# Designing a nanobody against the phosphocarrier protein HPr

The target is the phosphocarrier protein HPr from Verrucomicrobiota: MSENSQSENNSGFNSFTLEVSNKMGVHARPAAMIVRITSRYDGEIWVTKEDERINAKSIMGIMMLAAAKGTQLKFETKCQHHEEFQSEMTELFTSKFQDE

The starting nanobody, numbered sequentially along its chain, is: EVQLVESGGGLVQPGGSLRLSCTASGMDLSIDATGWYRQAPGNQRELAATITRLGHPIYADSVKGRFTISRDKNTVYLQMNSLKPEDTAVYYCHLDAFWTPAEDGEYWGQGTQVTVSS

The two are predicted to dock like this:
């Protein structure tokens, strides 16, 4: 009920959610493909599985999420080209990481 | 088998322009992200500009408004205007070929020197 914890820091962050739809989930190769995309963008990119938020530019962090098929991953971006990032990531997830 | 060959580097005065080209052999550059990284002496290699698979140009803050990236099927170009001494670096063509499974991997050219000096 306390409103004084509502110090909003959401101006500059954009968010979107994508579903892991490939059979094997986010193992080493899908994790590497994610990082190859995130590394091309300046700024902060975070990804959250349930309550676990990690740096989306860290391949070790992404692999430790152990995201299986059906997992919802929330991306949060604070970067200049956030719309382009969302488009690339959406295509990657929709393609099931080209992981058959 | 995939080879990236850069050209167009050189010595130029501040405020000048250069146009870099990178030609790929054995590869269609319109499929995957491709672009340009640069490395000044004593620094880490950093992104200058790339075109995403979806055709969107991405620029580092330090070059935005001065550099323009473009590509056709075999060649990616970097038009560099209003050059400054801090743009002095070796410029490397880069291809991130993960949408082309037979050629999966990152590929780099040998680099072309750009020197901006009065």
């Amino acid at each position: 009920m306390s409103e004084n914890s509502q110090s909003e820091n959401n101006s500059g962050f954009n968010s979107f959610t994508l579903e892991v739809s490939n059979k094997m989930g986010v193992h080493a190769r899908p994790a590497a493909m994610i990082v190859r995309i995130t590394s091309r963008y300046d700024g902060e990119i975070w990804v959250t599985k349930e309550d676990e938020r990690i740096n989306a530019k860290s391949i070790m962090g992404i692999m430790m999420l152990a995201a299986a098929k059906g997992t919802q991953l929330k991306f949060e971006t604070k970067c200049q080209h956030h719309e382009e990032f969302q488009s690339e990531m959406t295509e990657l997830f929709t393609s099931k990481f080209q992981d058959e | 088998e995939v080879q990236l060959v850069e050209s167009g580097g050189g010595l130029v005065q501040p405020g000048g322009s250069l146009r870099l080209s990178c030609t790929a052999s054995g590869m269609d550059l319109s499929i995957d992200a491709t672009g340009w990284y640069r490395q000044a002496p004593g620094n880490q290699r950093e992104l200058a500009a790339t075109i995403t698979r979806l055709g969107h140009p991405i620029y580092a803050d330090s070059v935005k408004g001065r550099f323009t990236i473009s590509r056709d099927k075999n060649t990616v170009y970097l038009q560099m205007n209003s050059l400054k001494p801090e743009d002095t670096a070796v410029y490397y063509c880069h291809l991130d070929a993960f949408w082309t499974p037979a050629e999966d991997g990152e590929y780099w050219g040998q680099g072309t020197q750009v020197t901006v000096s009065s």

Every structure and binding outcome described here is a computational prediction, not a measurement.

Round 1. Two substitutions enter the nanobody together, alanine 33 to valine in CDR1 and histidine 56 to serine in CDR2. Predicted binding is sharply reduced. In the starting design, Ala33 rests against the target's Arg40 and His56 against its Glu84, but the variant has no reliable placement on the target. Valine may crowd the arginine, or serine may be too short to reach the glutamate, and the pair cannot tell us which.

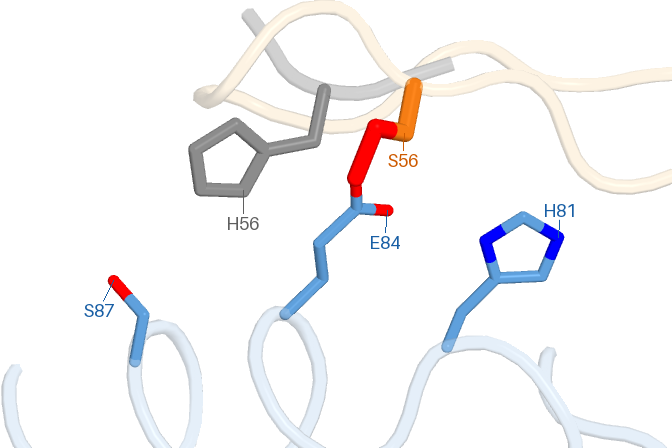
Histidine 56 to serine near His81, Glu84 and Ser87, with the old side chain gray, the new one orange and target residues blue, as in all the close-ups. Only one of the repeated predictions is pictured each time, with dashes for its possible hydrogen bonds; a bond that most other predictions lack is treated as absent in the text.

Round 2. Changing glycine 105 to proline in CDR3 is predicted to diminish binding greatly. The glycine only grazes the target's Arg36, yet with proline the complex becomes uncertain. Proline restricts the backbone and removes its amide hydrogen, so it may deny the loop a shape it needs. The starting design remains the best design so far.

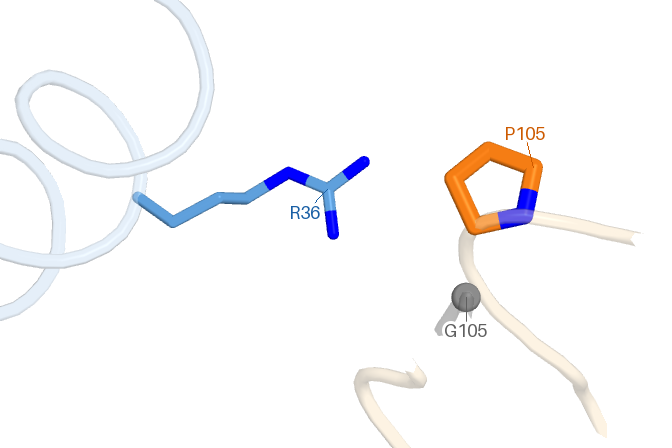
Glycine 105 to proline, beside the target's Arg36.

Round 3. CDR3 takes aspartate 96 to tyrosine together with tryptophan 99 to tyrosine, and the variant comes out far behind in the prediction. Asp96 forms salt bridges with the target's Arg36 and Arg40, while Trp99 lies against its Glu91, Leu92, Ser95 and Gln98. No dependable binding geometry emerges after the change. Either the lost negative charge or the smaller ring at position 99 could be responsible.

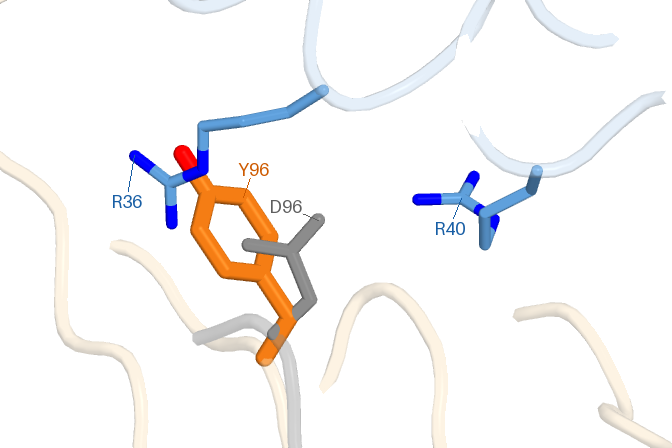
Aspartate 96 to tyrosine near the target's Arg36 and Arg40, with the variant laid onto the earlier design's pose.

Round 4. Isoleucine 58 to valine, in CDR2, is predicted to boost binding. Valine touches the same target residues as isoleucine, namely Tyr41, His81 and Glu84, and the nanobody's Leu54 gains a contact with the target's Glu91. Removing one carbon while keeping a branched, nonpolar side chain may let the loop settle more closely. This variant becomes the best design so far.

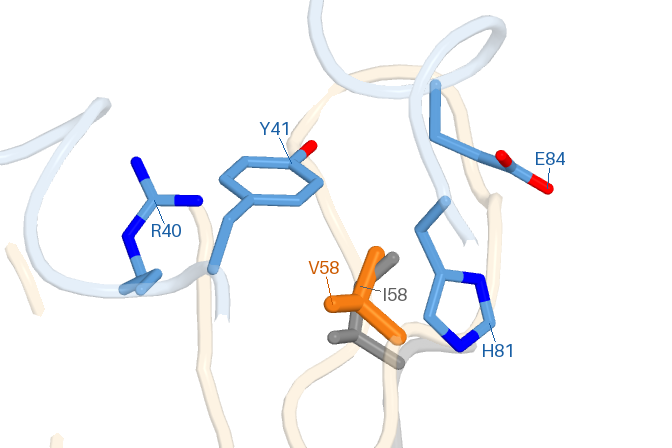
Isoleucine 58 to valine, among the target's Arg40, Tyr41, His81 and Glu84.

Round 5. With phenylalanine 98 to asparagine in CDR3, the design is far inferior by the score. The ring of Phe98 covers the target's Met33, Arg36 and Ile37, whereas the asparagine variant cannot be positioned with confidence. Methionine, isoleucine and the hydrocarbon stem of arginine offer a greasy surface, which a small polar amide probably covers poorly. Phe98 stays.

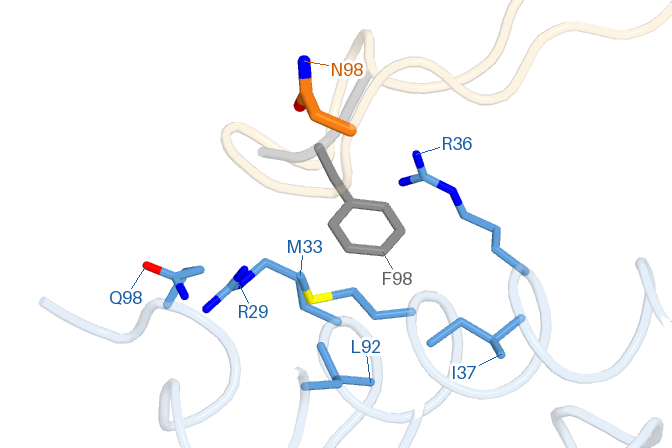
Phenylalanine 98 to asparagine, with nearby target residues including Met33, Arg36 and Ile37.

Round 6. Aspartate 32 to asparagine in CDR1 is paired with alanine 102 to valine in CDR3, and predicted binding is improved. Neither position touches the target consistently, before or after. However, the nanobody's Phe98 now also meets the target's Arg29 and Ala32, and makes a backbone hydrogen bond to Arg29. An indirect effect on loop shape is plausible, though neither substitution can be credited separately. Both are carried forward.

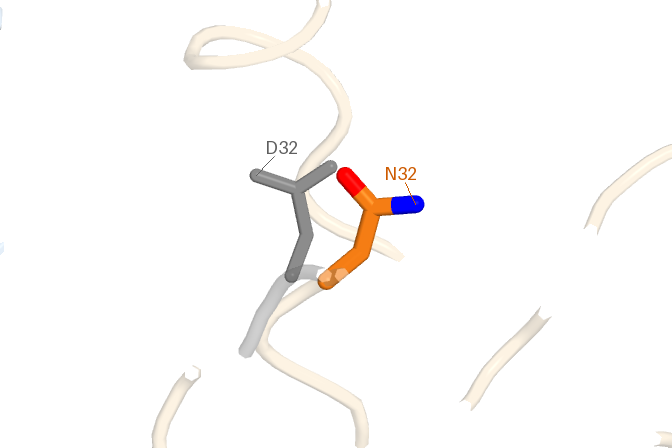
Aspartate 32 to asparagine, with no target residue close enough to be drawn.

Round 7. Combining tyrosine 59 to asparagine in CDR2 with aspartate 96 to tyrosine in CDR3 leaves the design far behind in the prediction. Tyr59 hydrogen bonds through its backbone to the target's His81, and Asp96 pairs with Arg36 and Arg40. The variant finds no trustworthy fit. Asparagine could in principle keep a backbone bond, so suspicion falls more on the lost aspartate, although the two effects are not separated.

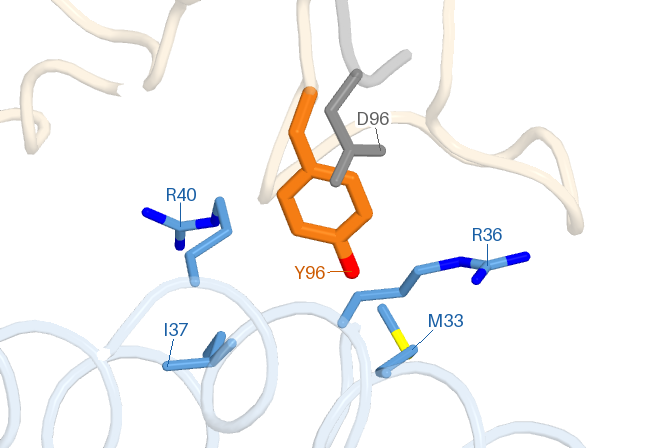
Aspartate 96 to tyrosine, facing the target's Met33, Arg36, Ile37 and Arg40.

Round 8. Valine 58 to isoleucine restores the original CDR2 residue and is predicted to diminish binding severely. Val58 sits against the target's Tyr41, His81 and Glu84, and with isoleucine the nanobody's placement is unresolved. The direction agrees with round 4, but the contacts do not explain the size, since the starting design accommodates isoleucine. Its effect may depend on the substitutions adopted in round 6. Valine is retained.

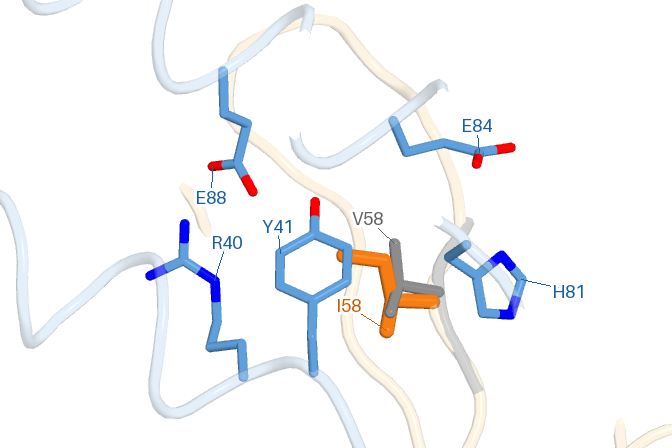
Valine 58 to isoleucine near the target's Tyr41, His81 and Glu84, with the variant laid onto the earlier design's pose.

Round 9. When CDR3 takes tryptophan 99 to glutamine, predicted binding is greatly reduced. Trp99 at this stage spans the target's Met33, Glu91, Leu92, Ser95 and Gln98, and the glutamine variant yields no convincing complex. Because this substitution is made alone, it shows that the prediction depends on this position. A flexible polar chain probably cannot replace the broad, flat indole against methionine and leucine.

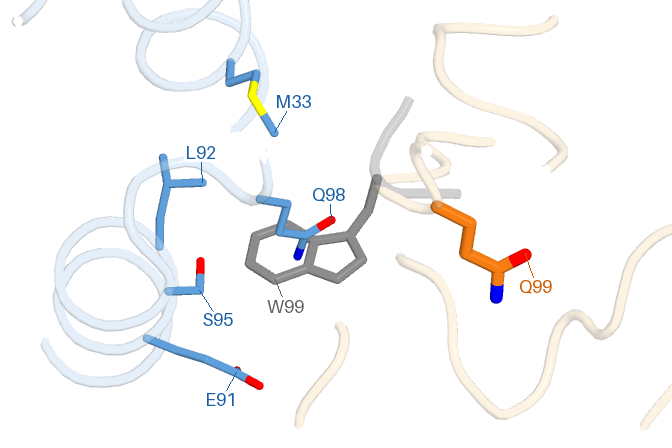
Tryptophan 99 to glutamine, among the target's Met33, Glu91, Leu92, Ser95 and Gln98.

Round 10. Glycine 105 to glutamate in CDR3 gives a design that is superior by the score. Where glycine merely brushes the target's Arg36, glutamate forms salt bridges with both Arg29 and Arg36. These apparently outweigh the losses: the nanobody's Glu106 gives up its own salt bridge to Arg36, Phe98 loses contact with the target's Ala32, and Trp99 with its Met33. Glycine itself is thus dispensable, which suggests that the trouble in round 2 lies with proline's constraints. Glu105 joins the best design so far.

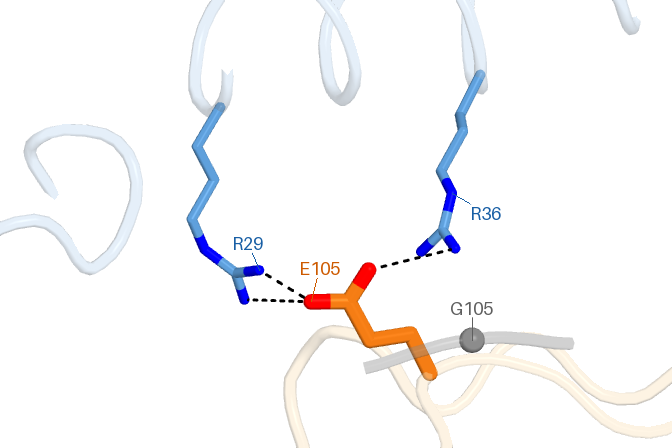
Glycine 105 to glutamate, beside the target's Arg29 and Arg36.

Round 11. Proline 57 to asparagine and valine 58 to threonine, neighbors in CDR2, together prove much inferior by the score. Pro57 only skims the target's His81 and Glu84, while Val58 nestles against both and against Tyr41. The modelled arrangement of the variant is unreliable. Threonine has nearly valine's shape but swaps a methyl for a hydroxyl, which may be costly to bury here. A contribution from Asn57 cannot be excluded.

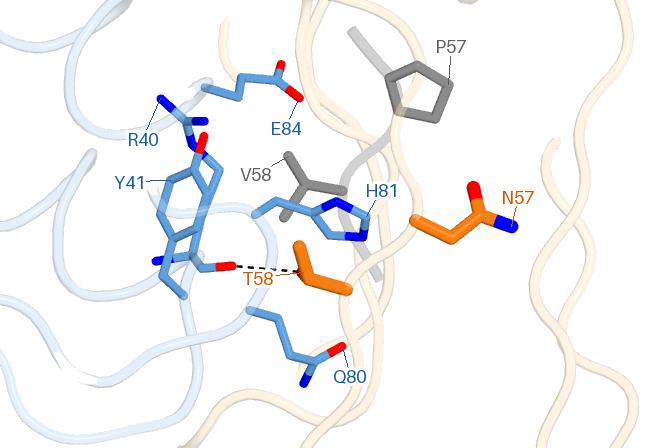
Valine 58 to threonine and proline 57 to asparagine, with target residues including Tyr41, His81 and Glu84.

Round 12. Proline 57 to glutamine in CDR2 arrives with phenylalanine 98 to isoleucine and proline 101 to arginine in CDR3. The combination comes out ahead in the prediction. Ile98 keeps the ring's contacts with the target's Met33 and Arg36, reaches Ala32, and makes a backbone hydrogen bond to Arg29. Gln57 lightly touches the target's His81, and Arg101 grazes Arg29 where proline has no lasting contact. Elsewhere, the nanobody's Trp99 regains Met33, and its Asp96 and Glu106 lean on Arg36. Position 98 seems to need nonpolar bulk without requiring a ring, but the gain belongs to the three substitutions jointly, and all are kept.

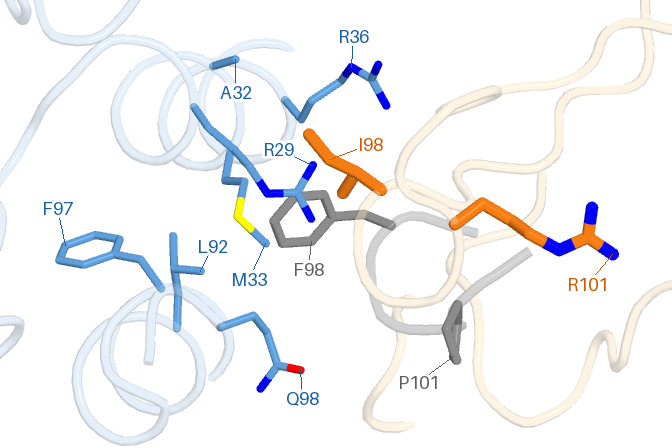
Phenylalanine 98 to isoleucine and proline 101 to arginine, with target residues including Arg29, Ala32, Met33 and Arg36.

Round 13. After arginine 101 to lysine in CDR3, predicted binding is essentially unchanged. Lysine presses more closely on the target's Arg29 and hydrogen bonds to the backbone of its Gln98. It also brings two positive charges together, and the nanobody's Glu106 loses its contact with Arg36. These gains and costs may cancel, and the best design so far keeps Arg101.

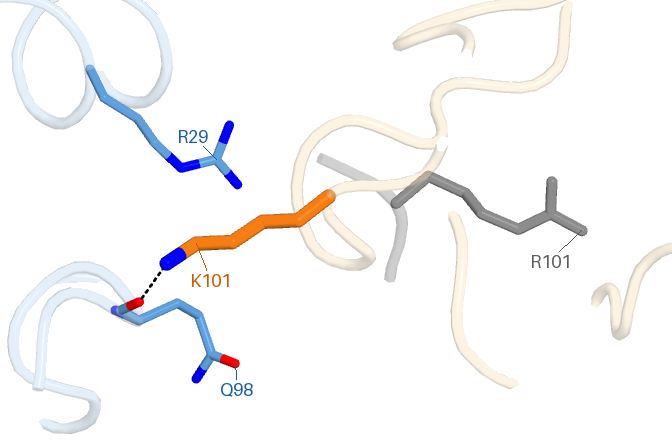
Arginine 101 to lysine, near the target's Arg29 and Gln98.

Round 14. Arginine 53 to leucine and leucine 54 to tryptophan in CDR2, together with aspartate 96 to tryptophan in CDR3, are predicted to diminish binding heavily. Arg53 forms a salt bridge with the target's Glu91, Leu54 lies on Ser87 and Glu91, and Asp96 pairs with Arg36 and Arg40. The variant has no well-defined position on the target. It removes charge pairing at two sites and adds two bulky rings, so several causes are plausible.

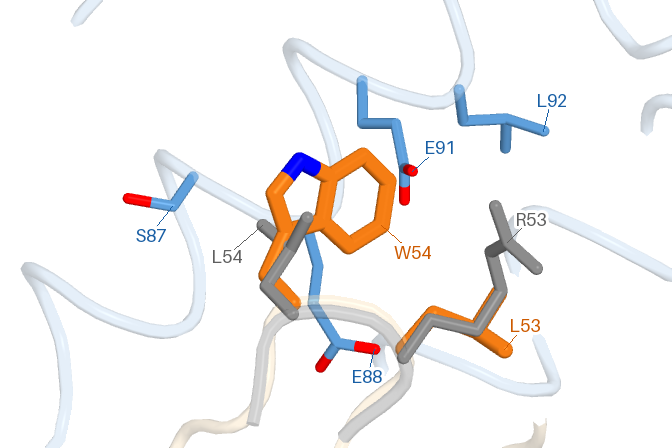
Leucine 54 to tryptophan and arginine 53 to leucine near the target's Ser87, Glu88, Glu91 and Leu92, with the variant laid onto the earlier design's pose.

Round 15. Threonine 52 to arginine in CDR2 puts the design far behind in the prediction. Thr52 sits against the target's Glu88, and with arginine no credible complex is obtained. A positive charge beside a glutamate looks attractive on paper, but arginine is much longer than threonine and probably lacks room here. Threonine remains.

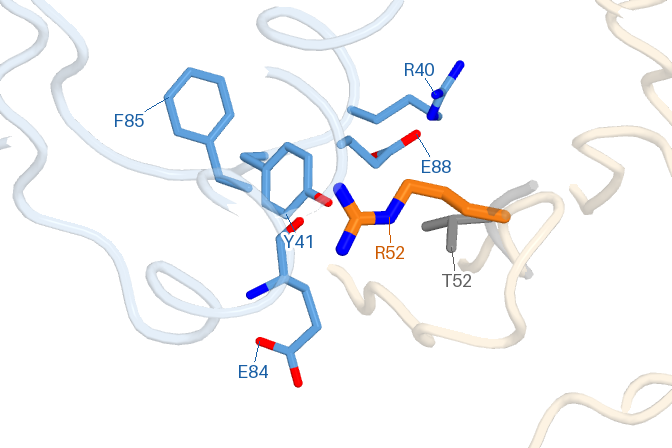
Threonine 52 to arginine near the target's Arg40, Tyr41, Glu84, Phe85 and Glu88, with the variant laid onto the earlier design's pose.

Round 16. Aspartate 96 to tyrosine accompanies arginine 101 to isoleucine, both in CDR3, and predicted binding is strongly reduced. Asp96 holds the target's Arg36 and Arg40 through salt bridges, whereas Arg101 has only a glancing contact with Arg29. Again the variant cannot be placed reliably. Every variant that replaces Asp96 with an aromatic residue fares this way, which points to the aspartate, although it is never changed alone.

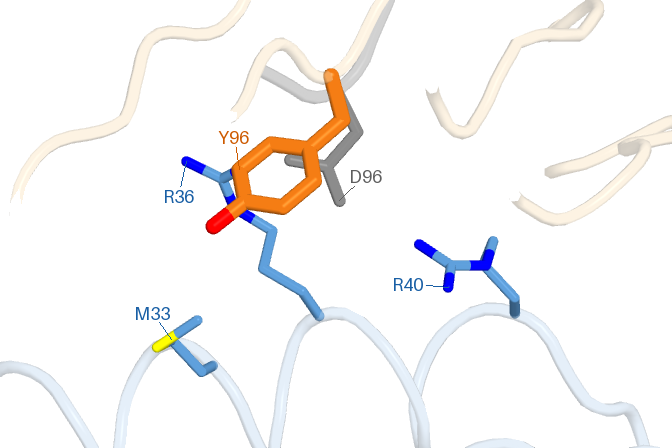
Aspartate 96 to tyrosine near the target's Met33, Arg36 and Arg40, with the variant laid onto the earlier design's pose.

The best design overall is the one from round 12, carrying Asn32, Gln57, Val58, Ile98, Arg101, Val102 and Glu105. It is far superior to the starting design by the score, and its interface is predicted with confidence.

Its sequence is: EVQLVESGGGLVQPGGSLRLSCTASGMDLSINATGWYRQAPGNQRELAATITRLGHQVYADSVKGRFTISRDKNTVYLQMNSLKPEDTAVYYCHLDAIWTRVEDEEYWGQGTQVTVSS

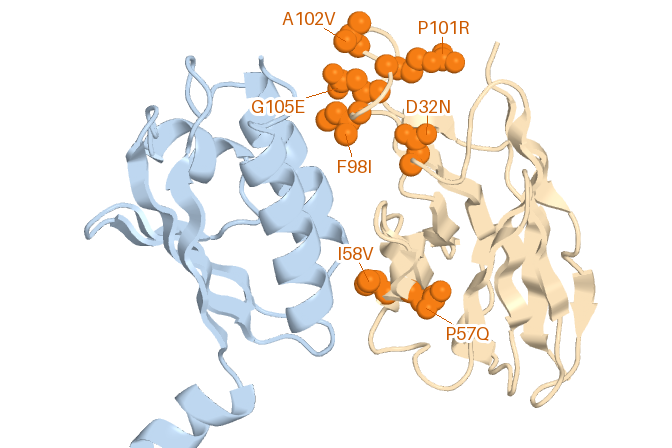
The whole final complex, with the target pale blue, the nanobody pale orange and the side chains that differ from the start as orange spheres.

On this target, the predictions favor acidic side chains facing the helical arginines Arg29, Arg36 and Arg40, supplied by the nanobody's Asp96 and Glu105. Alongside these they favor nonpolar coverage, with isoleucine or phenylalanine at position 98 over the target's Met33 and Arg36, and tryptophan at position 99 reaching from Met33 to Leu92 and its neighbors.

In CDR2, they favor valine at position 58 against the target's Tyr41, His81 and Glu84, and compact threonine at position 52 against Glu88. The final model also keeps the nanobody's Arg53 paired with the target's Glu91, Leu54 and His56 against the same helical stretch, and framework Asp61 and Lys64 hydrogen bonded to Gln80, though none of these is tested alone. Position 101 accepts arginine and lysine about equally.

The predictions argue against polar amides at nanobody positions 98 and 99, proline at 105, arginine at 52, isoleucine at 58 and, on less direct evidence, aromatic replacements for Asp96.